Biochemist: How does an antibody grip a surface where acidic and amide side chains sit among small hydrophobic ones? That is the problem posed by a helix, loop and neighboring strand of this bacterial thioredoxin-like fold domain-containing protein.

The target is: MSNIVEIYSAGCPACESTINLVNEVACDNCEISVLDMNDKKVSMRAKELGIARVPAVVVNGKLAECCQVKGPTAEGLKAAGIGGK

The starting antibody Fv is: VH: EVQLLESGGGLVQPGGSLRLSCAASGFAFSSRQRSWVRQAPGKGLEWVSSIEGLFDSTYYADSVKGRFTISRDNSKNTLYLQMNSLRAEDTAVYYCARLLRRRRGGPLIVDVWGQGTTVTVSS VL: QAVLTQPASLSASPGASASLTCTLRSGINVEYYTIYWYQQKPGSPPQYLLRYLSDSLKQQGSGVPSRFSGSKDASANAGILLISGLQSEDEADYYCMIQKLQDLVFGGGTKLTVL

Structure prediction before any mutation:
Amino acid sequence: MSNIVEIYSAGCPACESTINLVNEVACDNCEISVLDMNDKKVSMRAKELGIARVPAVVVNGKLAECCQVKGPTAEGLKAAGIGGK
Amino acid sequence: EVQLLESGGGLVQPGGSLRLSCAASGFAFSSRQRSWVRQAPGKGLEWVSSIEGLFDSTYYADSVKGRFTISRDNSKNTLYLQMNSLRAEDTAVYYCARLLRRRRGGPLIVDVWGQGTTVTVSS
Amino acid sequence: QAVLTQPASLSASPGASASLTCTLRSGINVEYYTIYWYQQKPGSPPQYLLRYLSDSLKQQGSGVPSRFSGSKDASANAGILLISGLQSEDEADYYCMIQKLQDLVFGGGTKLTVL
Repeated sequence: MSNIVEIYSAGCPACESTINLVNEVACDNCEISVLDMNDKKVSMRAKELGIARVPAVVVNGKLAECCQVKGPTAEGLKAAGIGGK
Repeated sequence: EVQLLESGGGLVQPGGSLRLSCAASGFAFSSRQRSWVRQAPGKGLEWVSSIEGLFDSTYYADSVKGRFTISRDNSKNTLYLQMNSLRAEDTAVYYCARLLRRRRGGPLIVDVWGQGTTVTVSS
Repeated sequence: QAVLTQPASLSASPGASASLTCTLRSGINVEYYTIYWYQQKPGSPPQYLLRYLSDSLKQQGSGVPSRFSGSKDASANAGILLISGLQSEDEADYYCMIQKLQDLVFGGGTKLTVL
């Protein structure tokens, strides 16, 4: 079963750090999409998901709380289900 | 075993067009991003274009924007690069690459397979 | 200014070590990026070697000898590929790469000569 991981980014330093960290901790069955908020389709999906700020990490359609206040950590991403089960 | 086979290269005059294809077989991976990378004779590697699989969003290097169009046909498991208004500096070996995840986890990896397909733009 | 800068060439003796640098442009912090390393021999496509984000988040490519290792020098804003115990077959071009948003950004490559 694939975990669908969406990373919403505007290209900021925190966004880049998040992309690279998610790429490193992701499980074998994780499908990772890096989504550029400058793309209209991406920004529309972000609105539908209630994303107010980037970087945002969405796992199987649910916004991961680990990364909303503090920058992401390997432990926080794994707790959100990215590090595999 | 995953294999990527590039085709469609050739000799073309400046201002001409070519369409490159990359057929994929033996897929057992979850990558959603596909890319073209090129290498001019005696030069380094240069990313050309990518397509993101979730929304089919396309991205281009500044050197090819407006002239090249990346696309794919999932029913044929094939990636395309339409190259218009070709210039001498587009002369290169073109590699098809997918961002693959290895079976034991790990990041996206650009894999470049085969010998690529050669595009020569010359008067 | 290029996003990634590599020295054009480097020479080292068999059995010695070579330290290949990949320096990121000012304003792009090496600490945030996984540095990917590729080896390319004449007439062949590039081959993945390894990647390094941190000592705890790194990966050696399948079949890549342990004498190849990655690290970073934060004060130089650079990723480093160390090749110890150099062998003649290590003579090749070496490229670093980062993923920046959706873009794959390559360095210009270093030609390593083993004399």

Structural biologist: All structures and outcomes here are computed predictions, and none is a measurement. Heavy and light residues belong to the antibody, numbered sequentially along each chain.

Biochemist: What does heavy p.Glu52Gln do?

Structural biologist: It is predicted to stabilize the complex and is carried forward. In CDR-H2, the glutamate hydrogen-bonds to target Ser33, whereas glutamine only grazes target Ser33 and Val34. Heavy Ser30 and Leu54 also lose packing, so the contacts don't explain the gain.

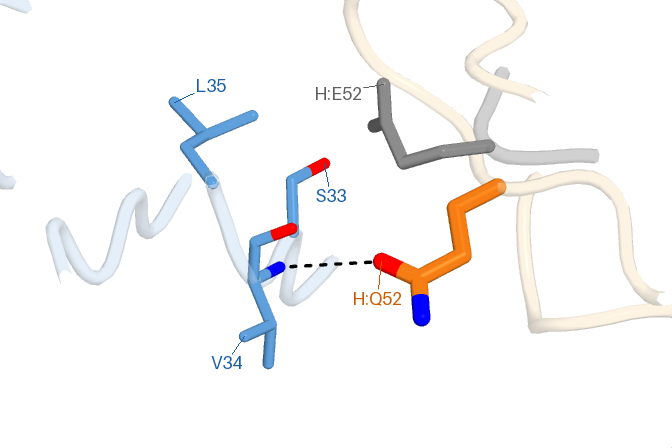
Heavy p.Glu52Gln, with the old side chain gray, the new one orange, and target Ser33, Val34 and Leu35 blue. Each close-up shows one of several predicted models, with close polar atoms joined by dashes; the text counts only contacts that most of the models share.

Biochemist: And heavy p.Gly105Ser, in CDR-H3?

Structural biologist: The modelled interface is essentially unchanged, so glycine stays. Neither residue holds a steady contact with the target in this background.

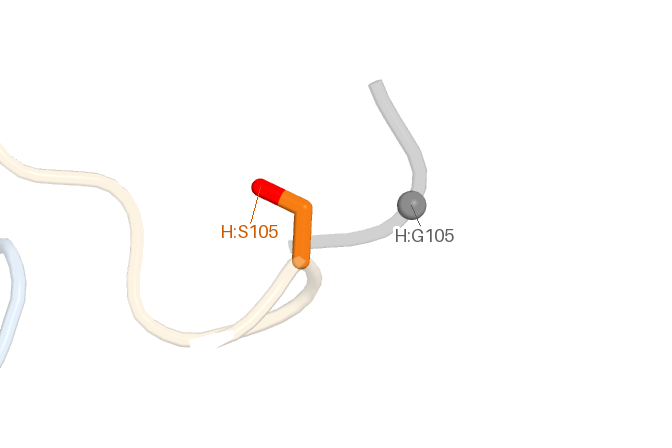
Heavy p.Gly105Ser, with the old binder laid onto the new pose and no target residue close enough to draw.

Biochemist: What about light p.Thr34Tyr?

Structural biologist: The modelled interface deteriorates sharply. This CDR-L1 threonine hydrogen-bonds to target Glu24 and, through its backbone, to target Asn20. The mutant cannot be placed reliably; perhaps the ring is too large to fit against the helix.

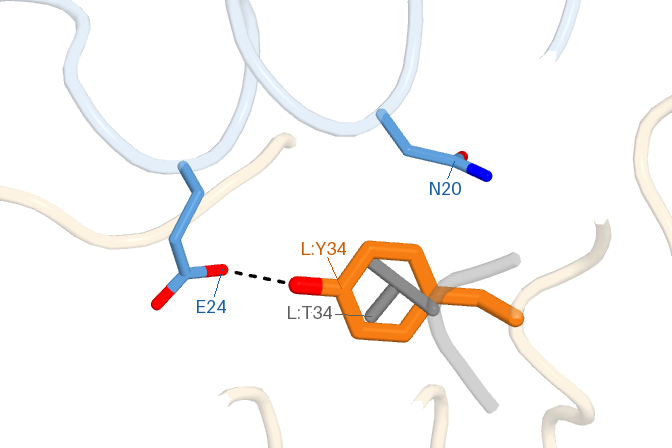
Light p.Thr34Tyr beside target Asn20 and Glu24.

Biochemist: How does heavy p.Ser31His + p.Phe55Glu fare?

Structural biologist: The pair is predicted to destabilize the complex. Heavy His31 brushes target Cys30 and Glu31, where serine had no steady contact. Heavy Phe55 rests on target Leu35 and Arg45, and glutamate gives that up. Lost hydrophobic packing is a plausible cause, though the changes aren't separated.

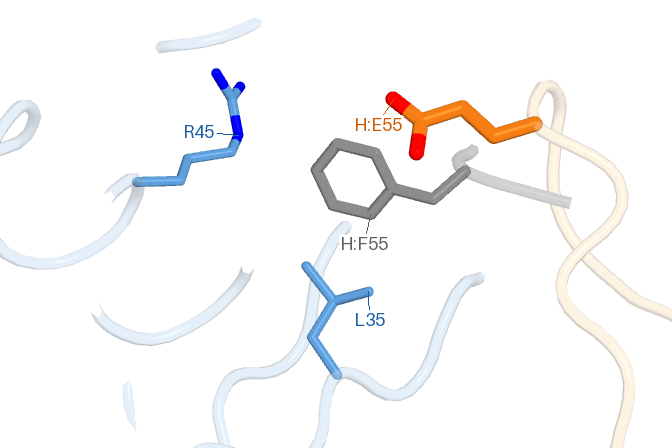
Heavy p.Phe55Glu with target Leu35 and Arg45.

Biochemist: And heavy p.Gly53Ser + light p.Leu53Arg?

Structural biologist: The modelled interface deteriorates. Heavy position 53 only skims the target either way. In CDR-L2, arginine keeps leucine's packing on target Leu21 and Glu24 and adds a hydrogen bond to target Ser17. Although CDR-H2 regains some packing, light Tyr32 loses its backbone bond to target Asn20 and light Leu57 leaves target Val25, which may outweigh the gains.

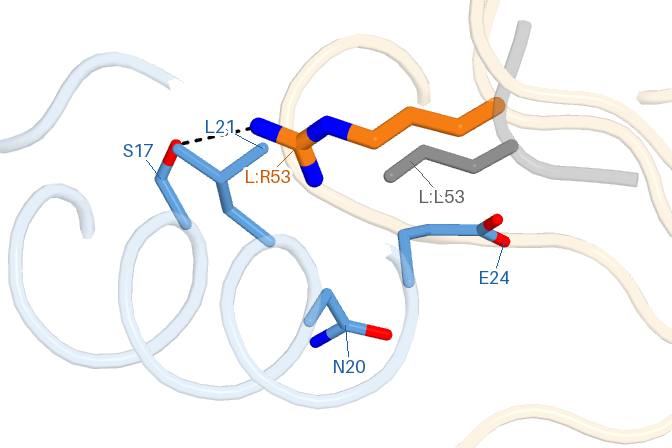
Light p.Leu53Arg among target Ser17, Asn20, Leu21 and Glu24.

Biochemist: What happens with light p.Arg51Asn + p.Leu57Lys?

Structural biologist: It is predicted to destabilize the complex severely, leaving no trustworthy pose. Light Arg51, a framework residue, forms a salt bridge with target Glu24, while light Leu57 lies against target Glu24 and Val25. Removing either the countercharge or the nonpolar cover could be responsible.

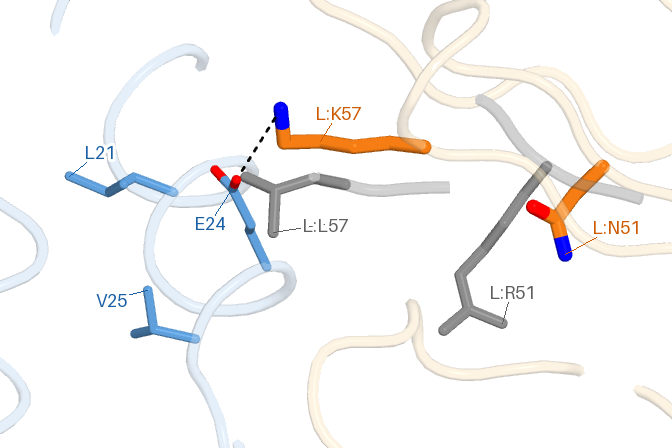
Light p.Arg51Asn + p.Leu57Lys with target Leu21, Glu24 and Val25.

Biochemist: And light p.Leu53Asp alone?

Structural biologist: The modelled interface deteriorates greatly, and the mutant's placement is uncertain. Aspartate would put a negative charge where leucine meets target Leu21 and Glu24, probably trading hydrophobic contact for repulsion.

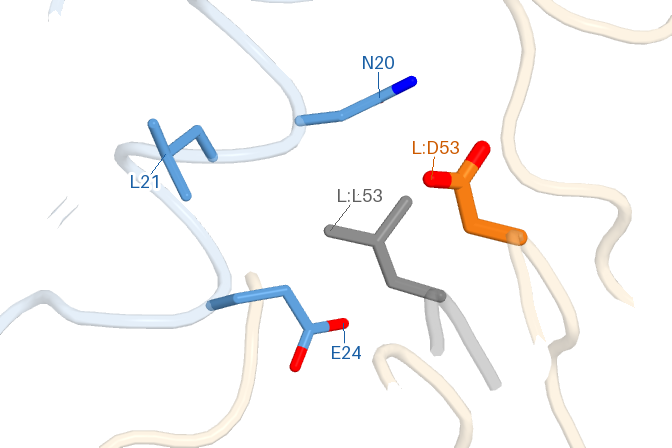
Light p.Leu53Asp near target Asn20, Leu21 and Glu24.

Biochemist: What of heavy p.Arg104Gly + light p.Thr34Arg?

Structural biologist: This mutant is predicted to destabilize the complex strongly. Heavy position 104 loses its backbone bond to target Asp28 and its contacts with target Lys85. Light Arg34 swaps threonine's hydrogen bonds for a salt bridge to target Glu24, while light Arg51 loses its own. The arginines may compete, but this pair alone can't assign blame.

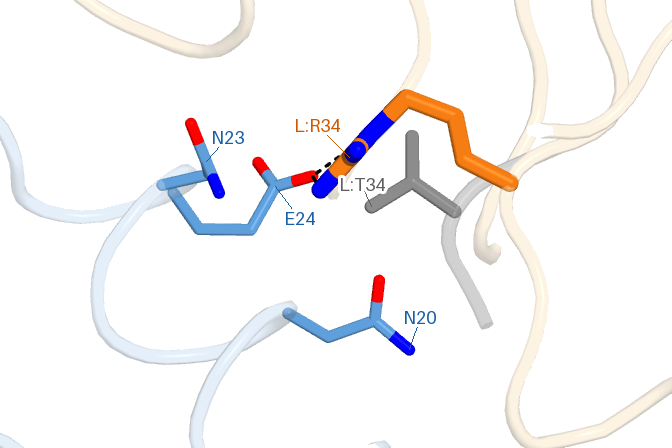
Light p.Thr34Arg with target Asn20, Asn23 and Glu24.

Biochemist: How about heavy p.Gln52Glu + light p.Tyr33Phe?

Structural biologist: Against the best design so far, the modelled interface deteriorates. Heavy Glu52 recovers its bond to target Ser33. Light Phe33 still touches target Glu16 but, lacking the hydroxyl, loses the hydrogen bond there, along with packing on target Asn20. Light Lys100 gains a salt bridge to target Glu16. Undoing the earlier gain could account for the result, so the hydroxyl's worth is unclear.

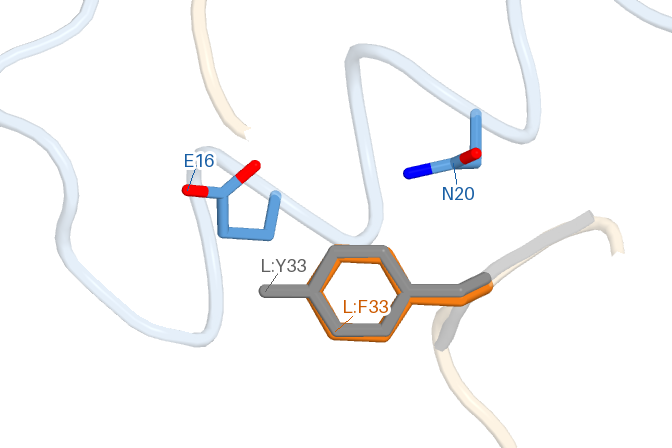
Light p.Tyr33Phe beside target Glu16 and Asn20.

Biochemist: And heavy p.Leu100Gln + p.Arg104Gly?

Structural biologist: The modelled interface improves, and both CDR-H3 changes are kept. Heavy position 100 has no steady contact before or after. Heavy Gly104 gives up target Lys85 but retains the backbone bond to target Asp28, which needs no side chain. Light Leu57 also slips off target Val25. No new contact explains the gain; the loop may simply settle more easily.

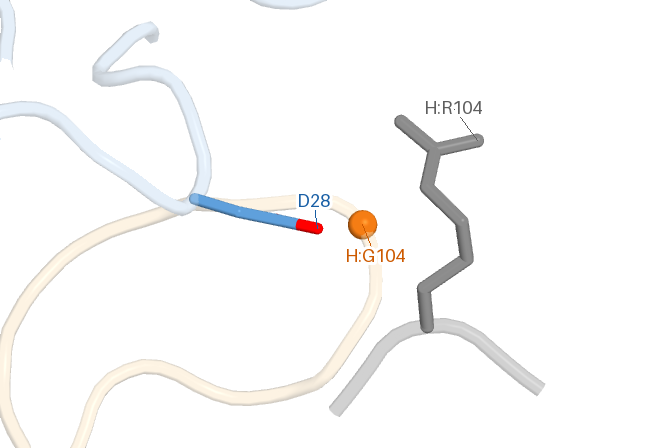
Heavy p.Arg104Gly near target Asp28, with the old binder laid onto the new pose.

Biochemist: What does light p.Thr34Arg do by itself now?

Structural biologist: It is predicted to destabilize the complex markedly. Arginine forms a salt bridge with target Glu24 and bonds to the backbone of target Asn20. However, light Arg51 loses packing on target Glu24, light Gln99 its bond to target Asn23, and light Leu101 its contact with target Asp36. As with tyrosine, bulk seems to be the problem, even with a complementary charge.

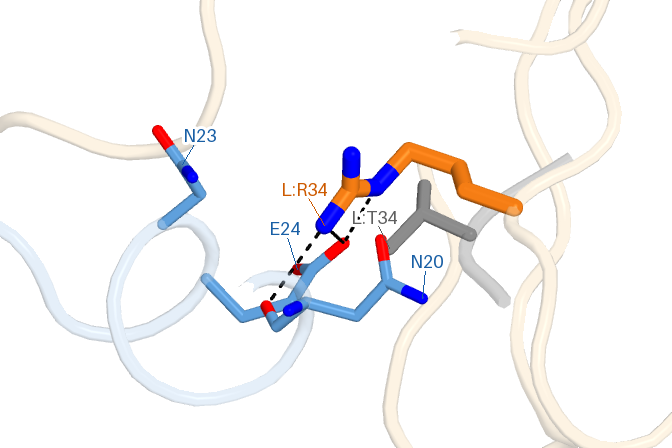
Light p.Thr34Arg alongside target Asn20, Asn23 and Glu24.

Biochemist: And light p.Tyr32Asp + p.Leu53Tyr?

Structural biologist: Together they are predicted to stabilize the complex, giving the best design so far. Light Asp32 gives up tyrosine's contact with target Pro13 but keeps the packing on target Ser17 and the backbone bond to target Asn20. Light Tyr53 covers target Leu21 and Glu24 as leucine does, a job suited to an uncharged ring. Light Tyr33 also gains packing on target Asn20. Neither change can take sole credit.

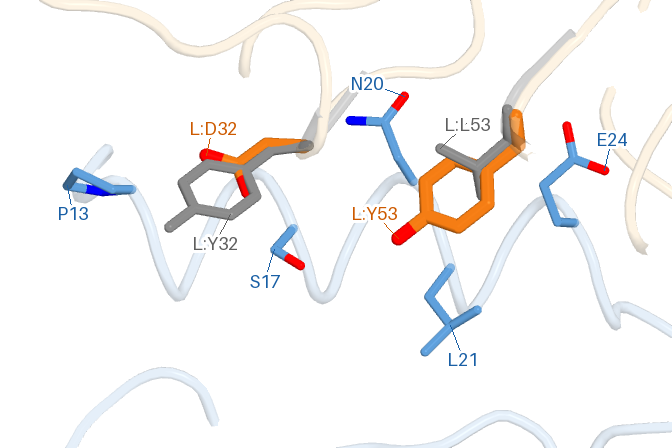
Light p.Tyr32Asp + p.Leu53Tyr with target Pro13, Ser17, Asn20, Leu21 and Glu24.

Biochemist: What comes of heavy p.Arg102Pro + light p.Leu101Gly?

Structural biologist: Predicted stability stays about level, and neither is adopted. Heavy position 102 only grazes target Asp28 either way. In CDR-L3, glycine loses leucine's packing on target Val34 and Asp36 but keeps the backbone bond to target Glu16. Light Gln99 and Gln102 lose hydrogen bonds too, at little apparent net cost.

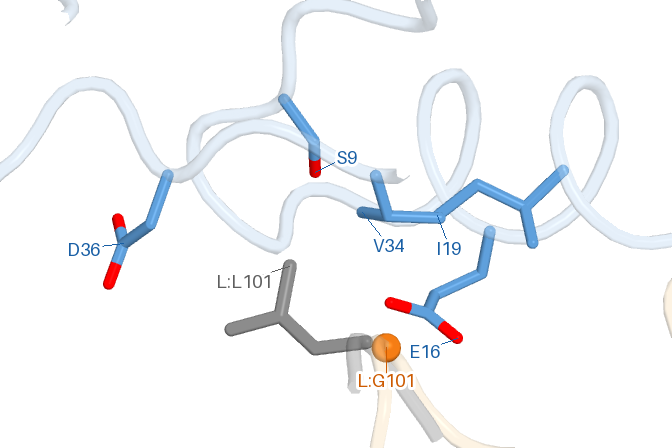
Light p.Leu101Gly with target Ser9, Glu16, Ile19, Val34 and Asp36.

Biochemist: And heavy p.Ser30Arg?

Structural biologist: The modelled interface is no better or worse, so serine remains. Neither side chain engages the target steadily from this CDR-H1 position, although heavy Arg32 gains packing on target Glu31.

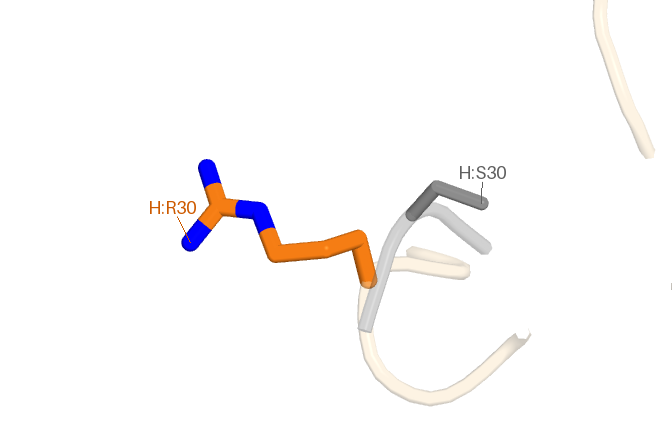
Heavy p.Ser30Arg, with no target residue near enough to draw.

Biochemist: How does heavy p.Arg103Gly + p.Gly105Ser compare?

Structural biologist: It makes little predicted difference and isn't kept. Heavy position 103 loses a glancing contact with target Asp28. Heavy Ser105 loses glycine's backbone bond to that residue and merely skims the loop, while heavy Arg101 and Gly104 now bond to the aspartate's backbone. The rearranged bonds may roughly compensate.

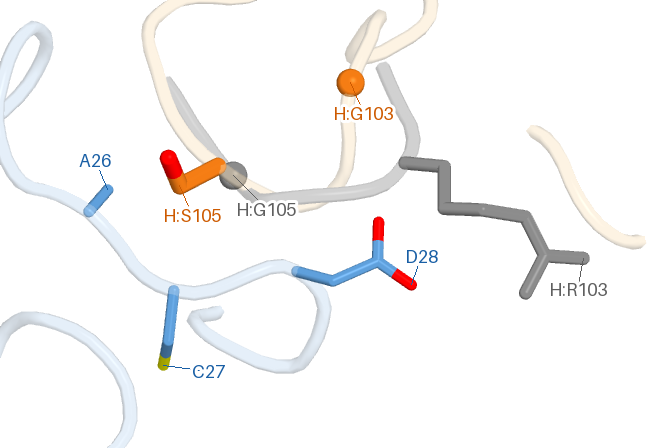
Heavy p.Arg103Gly + p.Gly105Ser beside target Ala26, Cys27 and Asp28.

Biochemist: What about heavy p.Arg103Asn + light p.Asp32Tyr?

Structural biologist: The modelled interface deteriorates steeply. Heavy position 103 still just brushes target Asp28. Light Tyr32 stays on target Ser17 but lacks the backbone bond to target Asn20, and CDR-L3 loses contacts with target Asn23 and Asp36 while gaining packing on Glu16. Since the previous mutant tolerates losing heavy Arg103, I suspect the light change, though it isn't isolated.

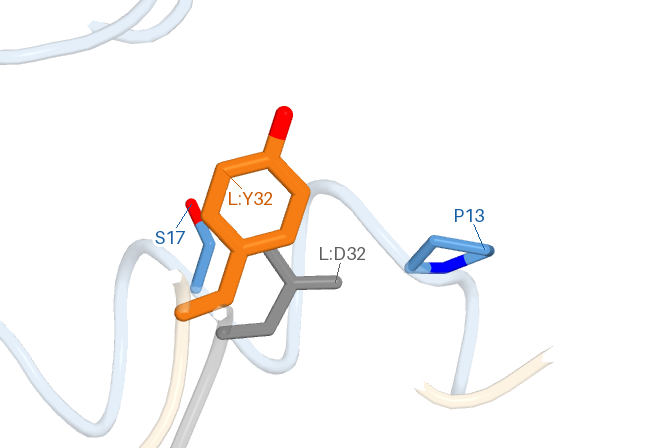
Light p.Asp32Tyr with target Pro13 and Ser17.

Biochemist: And light p.Thr34Arg + p.Leu101Gly?

Structural biologist: That combination is predicted to destabilize the complex greatly. Light Arg34 bonds to target Asn20 and pairs with target Glu24, while light Gly101 retains only its backbone bond to target Glu16. Heavy Gly104 and Gly105 release target Asp28, and light Tyr33 leaves target Asn20. Arginine is the likelier cause, being harmful alone in the earlier prediction.

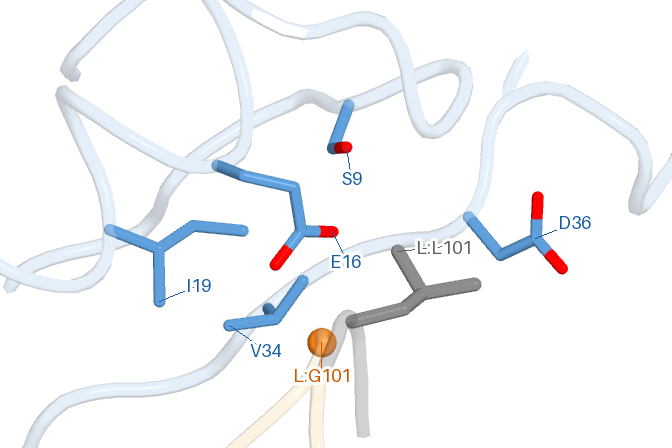
Light p.Leu101Gly amid target Ser9, Glu16, Ile19, Val34 and Asp36.

Biochemist: Which design is best overall?

Structural biologist: The one carrying heavy p.Glu52Gln + p.Leu100Gln + p.Arg104Gly and light p.Tyr32Asp + p.Leu53Tyr. Its modelled interface improves greatly on the start and is predicted with confidence.

Its sequence is: VH: EVQLLESGGGLVQPGGSLRLSCAASGFAFSSRQRSWVRQAPGKGLEWVSSIQGLFDSTYYADSVKGRFTISRDNSKNTLYLQMNSLRAEDTAVYYCARLQRRRGGGPLIVDVWGQGTTVTVSS VL: QAVLTQPASLSASPGASASLTCTLRSGINVEDYTIYWYQQKPGSPPQYLLRYYSDSLKQQGSGVPSRFSGSKDASANAGILLISGLQSEDEADYYCMIQKLQDLVFGGGTKLTVL

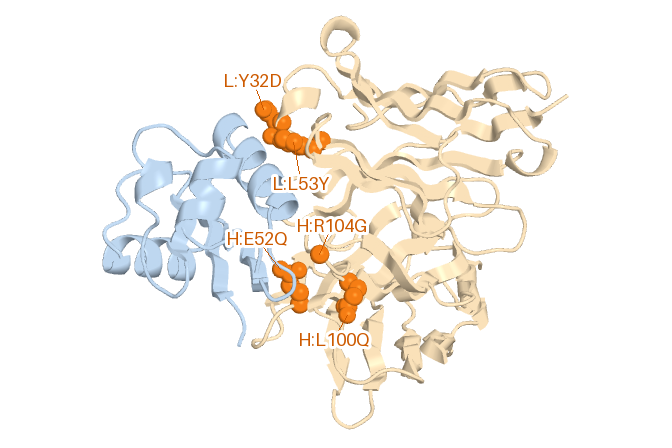
The whole final complex, with the target pale blue, the binder pale orange and side chains that differ from the start as orange spheres.

Biochemist: So what does this target want from a binder?

Structural biologist: The predictions favor a light chain fitted closely to the helix around target Asn20 and Glu24. That means a small hydrogen-bonding threonine at light 34 and an uncharged packing residue, leucine or tyrosine, at light 53. Paired changes also support aspartate at light 32 alongside light Tyr53, and keeping light Arg51 as the countercharge with nonpolar light Leu57 nearby.

On the heavy chain, they favor glutamine over glutamate at 52, probably a hydrophobic residue at 55, and a CDR-H3 that meets target Asp28 through its backbone, for which glycine suffices. They argue against bulk at light 34 and charge at light 53, especially negative charge. Even beside an acidic residue, a new salt bridge seems a poor trade when it dislodges neighboring contacts.